# An antibody Fv against the Sodalis bacteriophage CI repressor

Target, the CI repressor (possibly a single domain of it): MNYSTKPILTINFKAGGGAVLDRIIQSYGFDTKIEYCKHLGITASNLSMRYKRDLYPSDLVVKCLVNTGVRMEWLTGGQ

Starting Fv: VH: QVQLQESGPGLVAPSQSLSITCTVSGFSLSNSEMNWVRQPPGKGLEWLGMIHPNGLTHYNSALKSRLSISKDNSKSQVFLKMNSLHTDDTARYYCARAEDMTIDYWGQGTTVTVSS VL: DIVLTQSPASLSASVGETVTITCRASGNISKYLAWYQQKQGKSPQLLVYYTSNLADGVPSRFSGSGSGTQYSLKINSLQPDDFGSYYCQHVRKSPRTFGGGTKLEIK

Here is the predicted structure of the unmutated complex.
């Protein structure tokens, strides 16, 4: 990364979390949300509640970055 | 600079096992997804499988009973093992790094011929 | 598994022509599609990722498009260096299958 340029990272902690969850599951390569839940040791109802509330899943983002190595810019912005 | 180098046996008899080592430099396996892809002579690319930084693997559905992917982060090496070889397994085998799930660097590949 | 069907399997064209190669997915891949170029005797190289983003150093005469299950790679003003094989690959989920390839030959 060039030290003279920093990526602009804008996170809405109150909305858009469902799209981030979708990218998280895709980053692991899972076909289903159930596979993701089993891998992370979380319940399907926990994941469903996160989608319903659409809140930013910061804890799951950090795990995804470490476990899969995807870039934060991609995971948060989709590009 | 990113480099990937495959090393394999060249010629292997049917029913034996294939082991290929990919040695990488210029990046860390602890942060990077690695893929294996093969290409039979004159034919297309076939995805074999991948390993995540955390060790989670996925495999080609048709081949998964015969495939194993592992790595040693400290040696910068990724390993492909395939059991019960057939002559149809003759191919050039590539290791490849992915960024955000898409392969951005390929090794030069190593040719494996399965013949009696 | 998502199957990718490339068309055509082979194509002859002259320098300066414009060609289009298609990749059809058996299920929605939500633009998670890459294109690779493989010149004779060489390893594949990334051309396009996420449907339409050009990899570093790829000339702007290459363009990708599509959505859902239908995707295309367009090459404007073919150059001698463009002849070879082209492969699509989806990265929507595992297995990350390749299309069957398109061989682009000089006429």
């Amino acid at each position: 990364m060039n030290y003279s340029t920093k990526p602009i990272l804008t996170i809405n902690f109150k909305a858009g979390g469902g799209a981030v969850l979708d990218r998280i599951i895709q980053s692991y390569g899972f076909d289903t949300k159930i596979e993701y839940c089993k891998h992370l040791g979380i319940t399907a109802s926990n994941l469903s509640m996160r989608y319903k509330r659409d809140l930013y899943p910061s804890d799951l983002v950090v795990k995804c970055l470490v476990n899969t190595g995807v870039r934060m810019e991609w995971l948060t912005g989709g590009q | 600079q990113v480099q990937l180098q495959e090393s394999g046996p060249g010629l292997v008899a049917p029913s034996q096992s294939l082991s290929i080592t990919c040695t990488v430099s210029g990046f860390s396996l602890s942060n990077s997804e690695m893929n294996w892809v093969r290409q039979p002579p004159g034919k297309g690319l076939e995805w074999l499988g991948m390993i995540h930084p955390n060790g989670l693997t996925h495999y080609n559905s048709a081949l998964k009973s015969r495939l194993s992917i592992s790595k040693d982060n400290s040696k910068s090496q990724v390993f492909l093992k395939m059991n019960s070889l057939h002559t149809d397994d003759t191919a050039r085998y590539y290791c490849a790094r992915a960024e955000d799930m898409t392969i951005d660097y390929w090794g030069q590949g190593t040719t494996v011929t399965v013949s009696s | 598994d998502i199957v990718l069907t490339q068309s055509p399997a082979s194509l002859s064209a002259s320098v300066g022509e414009t060609v289009t190669i298609t990749c059809r997915a058996s299920g929605n891949i939500s633009k998670y599609l890459a294109w690779y170029q493989q010149k004779q005797g060489k390893s594949p190289q990334l051309l396009v990722y996420y449907t339409s983003n050009l990899a570093d150093g790829v000339p702007s005469r290459f363009s990708g498009s599509g959505s859902g299950t239908q995707y295309s790679l367009k090459i404007n003003s073919l150059q001698p260096d463009d002849f070879g094989s082209y492969y699509c690959q989806h990265v929507r989920k595992s297995p990350r299958t390749f299309g069957g390839g398109t061989k682009l030959e000089i006429k």

## The site

The site combines helical target residues, including Q26, S27, Y28, H39, N67, T68 and W74, with the loop residues G29, F30, D31 and R71. The antibody's heavy chain (HC) reaches it through CDR-H2 and CDR-H3, and its light chain (LC) through CDR-L1 and CDR-L3. Numbering runs sequentially along each chain.

All structures and effects described here come from computational prediction, and none is measured. Each candidate is compared with the template, the best design up to that point.

## The heavy-chain loops

The first candidate, HC D100→N, ranks higher and becomes the template. The aspartate forms a salt bridge with target R71. Asparagine gives that up but keeps the hydrogen bond to the R71 backbone and the packing on R71 and W74, while HC M101 loses touch with target S27. Since HC E99 already pairs with R71, a second negative charge may cost more to shed its water than it earns.

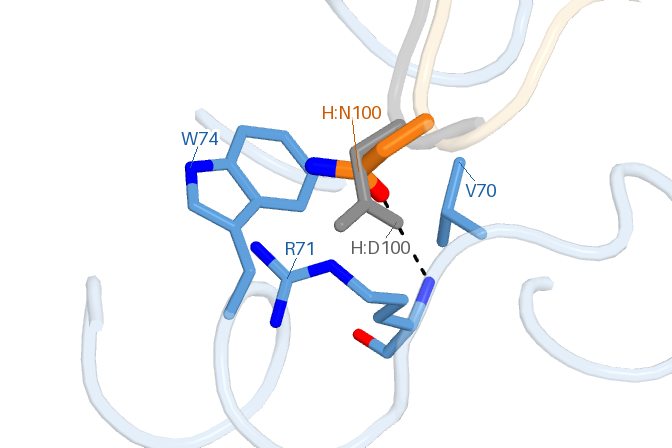
HC D100→N beside target V70, R71 and W74, with the old side chain in gray, the new one in orange and the target in blue. In every panel, a dashed line is a polar contact in that particular model; the description keeps to bonds found in a majority of the models.

With HC N100→W and HC M101→Y together, the candidate ranks far lower. In the template, N100 lies against target R71 and W74, and M101 against Q26 and W74. The variant cannot be placed reliably on the target. Adjacent aromatic rings may be too bulky here, though either change could be responsible.

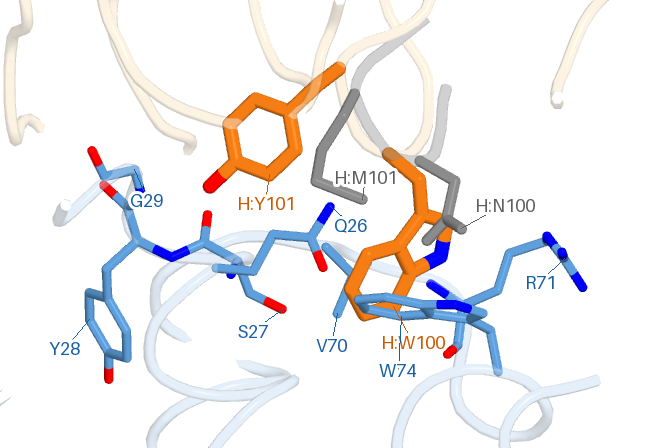
HC N100→W and M101→Y overlaid on the template's pose, near target Q26, S27, R71 and W74.

Pairing HC L56→F with HC N100→D makes the modelled interaction much weaker. Phenylalanine still touches target F30 and H39 but loses leucine's contact with Y28, while aspartate restores the salt bridge to R71. The first candidate suggests that the aspartate accounts for some of the drop, and the rigid ring may also fit less well than leucine.

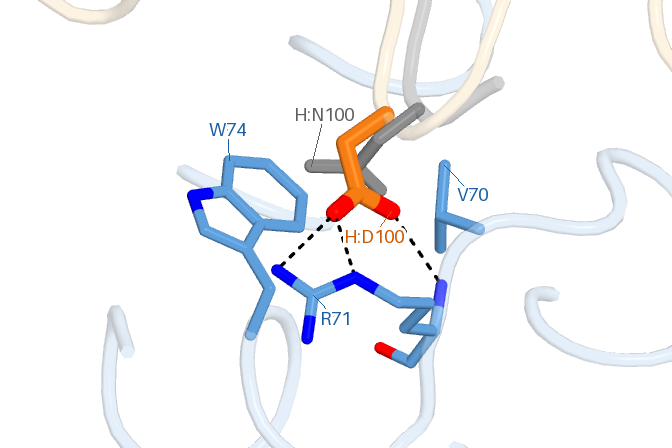
HC N100→D with target V70, R71 and W74.

HC H52→L ranks higher and is carried forward. Histidine hydrogen-bonds to the backbone of target Y28 and rests against Y28 and T68, whereas leucine retains only the packing on Y28. The lost contacts do not explain the gain. Possibly a nonpolar side chain is easier to bury beside the tyrosine ring.

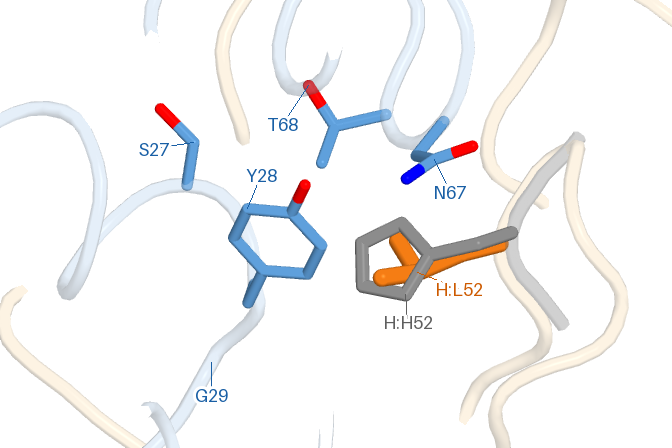
HC H52→L among target S27, Y28, G29, N67 and T68.

## The light chain and CDR-H3

LC Y50→Q, in CDR-L2, leaves the ranking essentially unchanged, and the template stays. The tyrosine has no consistent contact, while glutamine hydrogen-bonds to target W74. Elsewhere, HC M101 regains target S27, and LC Y32 gains a hydrogen bond to target Q26 as LC V91 loses its own. These shifts bring no net predicted benefit.

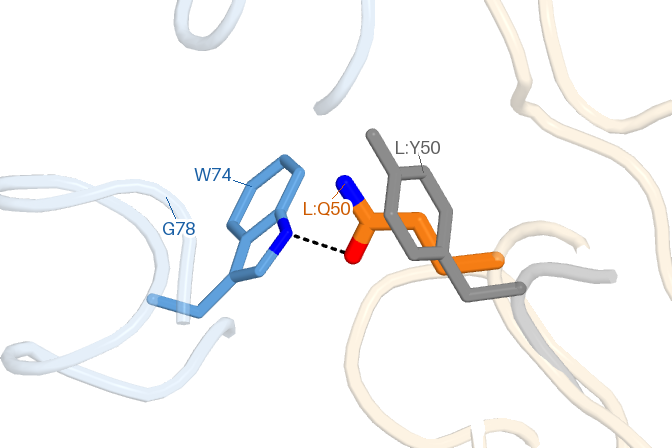
LC Y50→Q near target W74 and G78.

The modelled interaction gets much weaker with LC R96→S. This CDR-L3 arginine only grazes target Q26, S27 and G29, yet with serine no dependable binding arrangement emerges. Such light contacts hardly explain the loss. The long side chain may instead support the neighbouring loops or fill space where HC and LC meet.

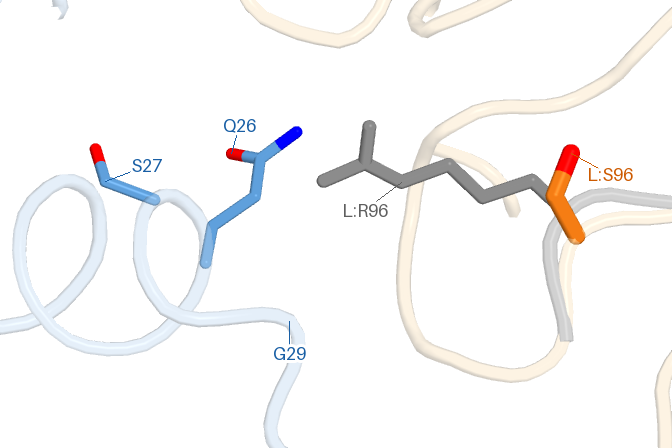
LC R96→S superimposed on the template's pose, with target Q26, S27 and G29.

HC E99→K ranks lower. Glutamate lies against target R71 and forms a salt bridge with it, while lysine makes no lasting contact with the target. Reversing the charge removes the template's ion pair with R71, which probably explains the decline.

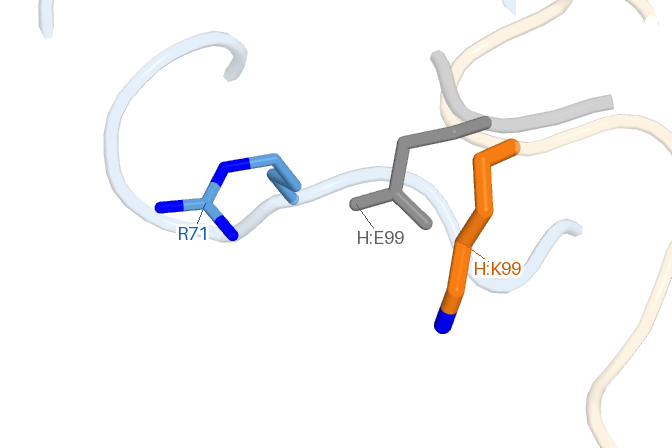
HC E99→K and target R71.

Together, LC Y32→F and LC S94→A strengthen the modelled interaction, and both enter the template. Each removes a hydroxyl. Phenylalanine covers target Q26 and W74 as tyrosine does. Alanine loses serine's side-chain hydrogen bond to target G29 but keeps the one between their backbones, and HC M101 again reaches target S27. The hydroxyls appear dispensable, although neither change can take the credit alone.

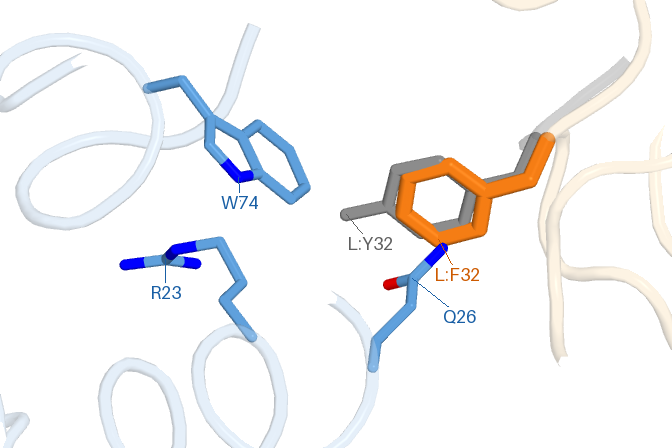
LC Y32→F beside target R23, Q26 and W74.

## The CDR-H2 turn and other contact loops

A candidate carrying HC P53→F and HC M101→L ranks far lower. Proline sits against target N67 and T68, and methionine spans Q26, S27 and W74. With both replaced, the position of the Fv becomes uncertain. Phenylalanine may crowd the turn, or branched leucine may fail to follow methionine's flexible path, and this candidate cannot separate the two.

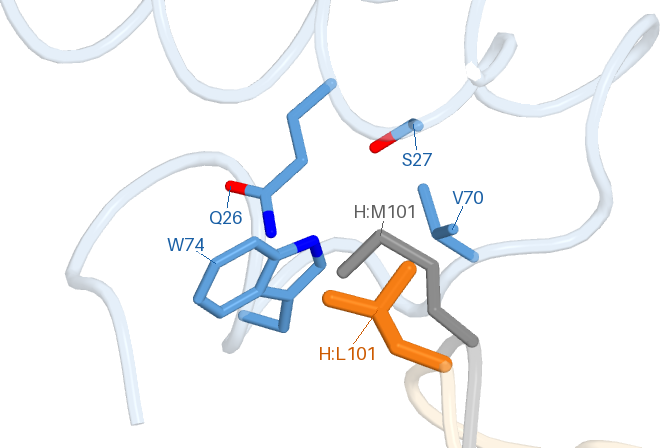
HC M101→L laid onto the template's pose, with target Q26, S27, V70 and W74.

HC P53→L with HC E99→D ranks lower. Leucine keeps proline's contacts, reaches target G69 and adds a backbone hydrogen bond with N67. The shorter aspartate keeps the salt bridge to target R71 but no longer packs against it, and HC M101 loses target S27. Lost proline rigidity or reduced reach at position 99 could outweigh the new contacts.

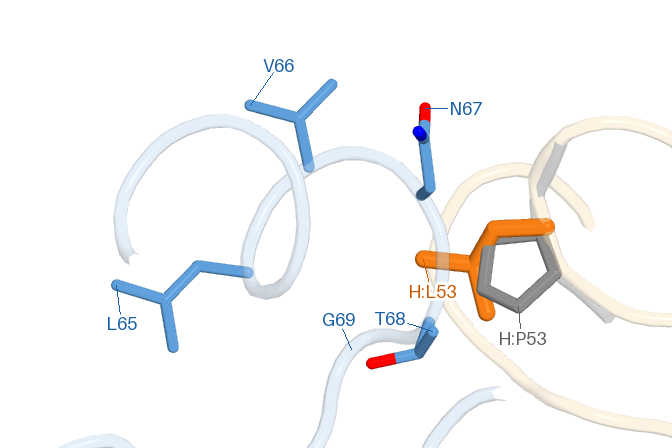
HC P53→L along target V66, N67, T68 and G69.

For HC N54→L, the modelled interaction gets weaker. Asparagine hydrogen-bonds to target H39 and makes a backbone hydrogen bond with N67. Leucine loses both and simply leans on V66 and N67. Its side chain cannot hydrogen-bond, and it may also favor a different shape for the turn.

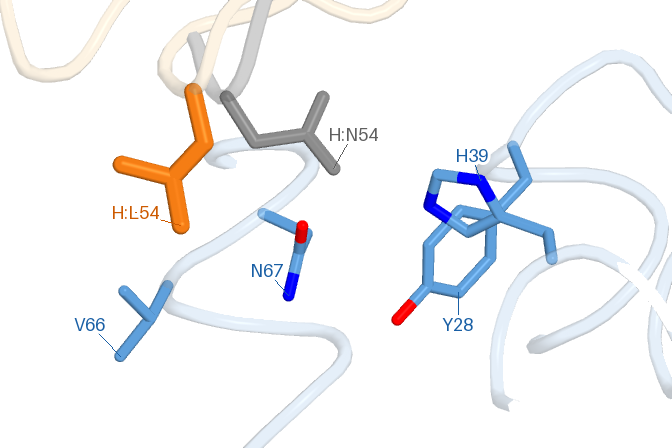
HC N54→L with target Y28, H39, V66 and N67.

Combining HC N54→L with LC F32→L also ranks below the template. HC L54 again lacks the hydrogen bonds to target H39 and N67. LC L32 still touches target Q26 and W74, but LC V91 loses its backbone hydrogen bond to Q26. Because the HC change lowers the ranking by itself, the effect of the LC change remains unclear.

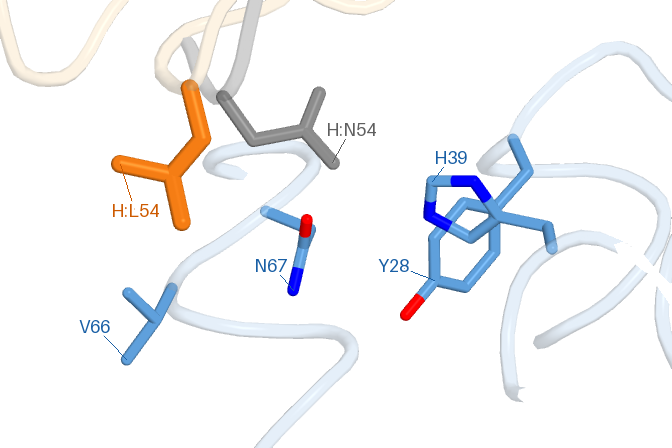
HC N54→L from the paired change, near target Y28, H39, V66 and N67.

HC P53→W, on its own, ranks far lower. The compact proline fits against target N67 and T68, whereas tryptophan leaves the complex without a credible predicted arrangement. Every candidate that replaces this proline ranks lower, and those with aromatic rings fall furthest, suggesting a need for a small, constrained residue.

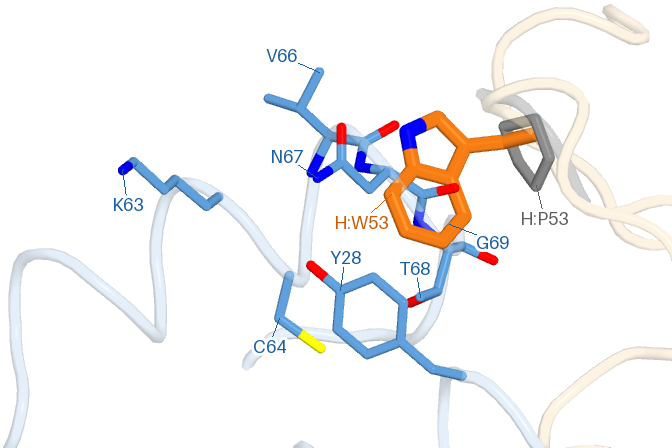
HC P53→W overlaid on the template's pose, near target Y28, V66, N67, T68 and G69.

## Around target R71 and F30

Made alone, HC N100→D weakens the modelled interaction. Aspartate keeps asparagine's backbone hydrogen bond to target R71 and its packing on R71 and W74, and restores the salt bridge. HC M101 loses target S27. The result agrees with the first candidate: the neutral amide is preferred even though the acid can pair with R71.

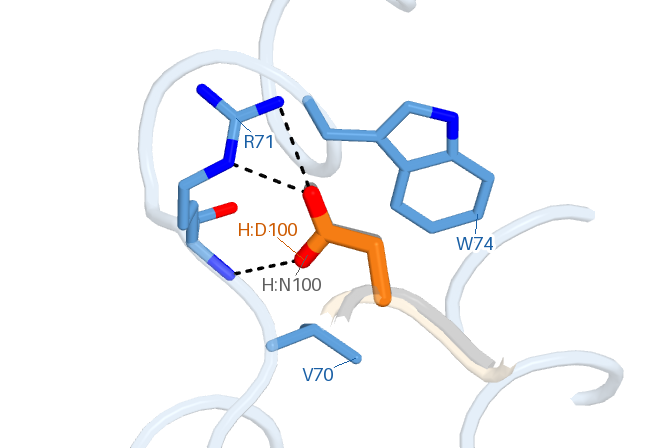
HC N100→D next to target V70, R71 and W74.

HC L56→R together with HC E99→D ranks far lower. In the template, leucine nestles against target Y28, F30 and H39, and glutamate pairs with R71. The variant has no trustworthy placement. D99 keeps its salt bridge in an earlier candidate, so suspicion falls on putting a charged arginine in an aromatic patch, though that change is not tested alone.

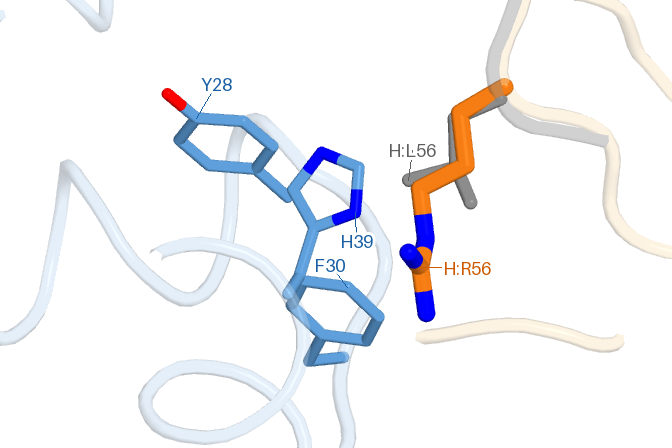
HC L56→R superimposed on the template's pose, with target Y28, F30 and H39.

With HC H58→R, the modelled interaction becomes much weaker. Histidine hydrogen-bonds to the backbone of target Y28 and lies over G29 and F30. Arginine bonds to the G29 backbone instead, keeps F30 and reaches E35 for a salt bridge, while HC M101 loses target S27. The new ion pair apparently cannot replace the close fit of the ring.

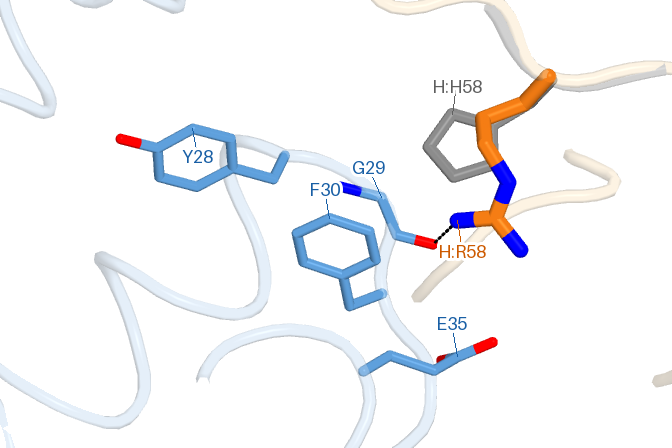
HC H58→R among target Y28, G29, F30 and E35.

HC N100→R ranks far lower. Arginine still packs against target R71 and W74, but it loses the hydrogen bond to the R71 backbone and brings a positive charge close to that residue's own. Repulsion and the missing bond plausibly combine.

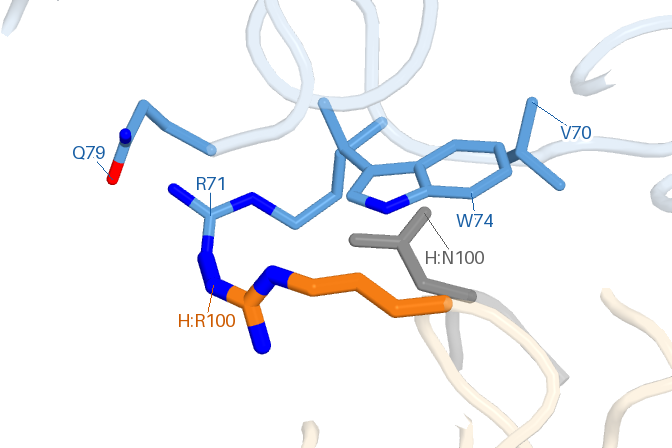
HC N100→R near target V70, R71, W74 and Q79.

## The whole interface

The best design carries HC H52→L, HC D100→N, LC Y32→F and LC S94→A. It ranks far higher than the starting Fv, and its interface is predicted with confidence.

Its sequences are: VH: QVQLQESGPGLVAPSQSLSITCTVSGFSLSNSEMNWVRQPPGKGLEWLGMILPNGLTHYNSALKSRLSISKDNSKSQVFLKMNSLHTDDTARYYCARAENMTIDYWGQGTTVTVSS VL: DIVLTQSPASLSASVGETVTITCRASGNISKFLAWYQQKQGKSPQLLVYYTSNLADGVPSRFSGSGSGTQYSLKINSLQPDDFGSYYCQHVRKAPRTFGGGTKLEIK

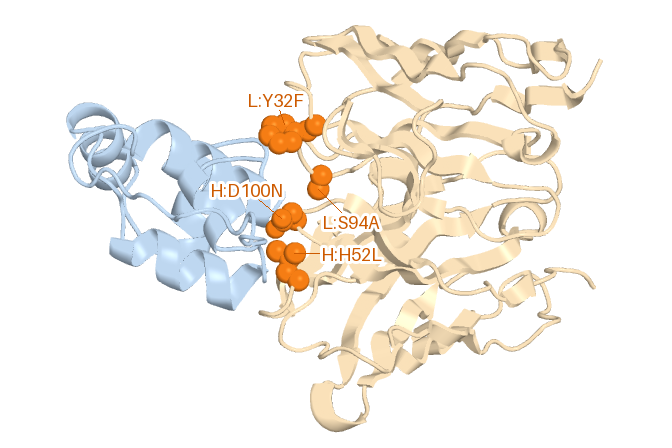
The final complex, with the target in pale blue, the binder in pale orange and the side chains that differ from the start as orange spheres.

At target R71, the predictions favor an acid at HC 99, with glutamate retained, beside a neutral asparagine at HC 100. Around target Y28, they favor leucine at HC 52 and keeping HC L56 and H58. Along target N67, T68 and H39, they favor the compact HC P53 and the hydrogen-bonding HC N54.

HC M101 and LC F32 give target Q26 and W74 nonpolar cover, although the evidence for each comes from paired changes. The backbones of LC V91 and A94 bond to target Q26 and G29, and LC K93 pairs with target D31, a contact that no candidate tests. LC R96 is worth keeping despite its slight contact.

The predictions disfavor either charge at HC 100, positive charge at HC 99, arginine at HC 58 and probably HC 56, leucine at HC 54 and bulky rings at HC 53. On this surface, preserving the existing fit appears to matter more than adding another salt bridge or hydrogen bond.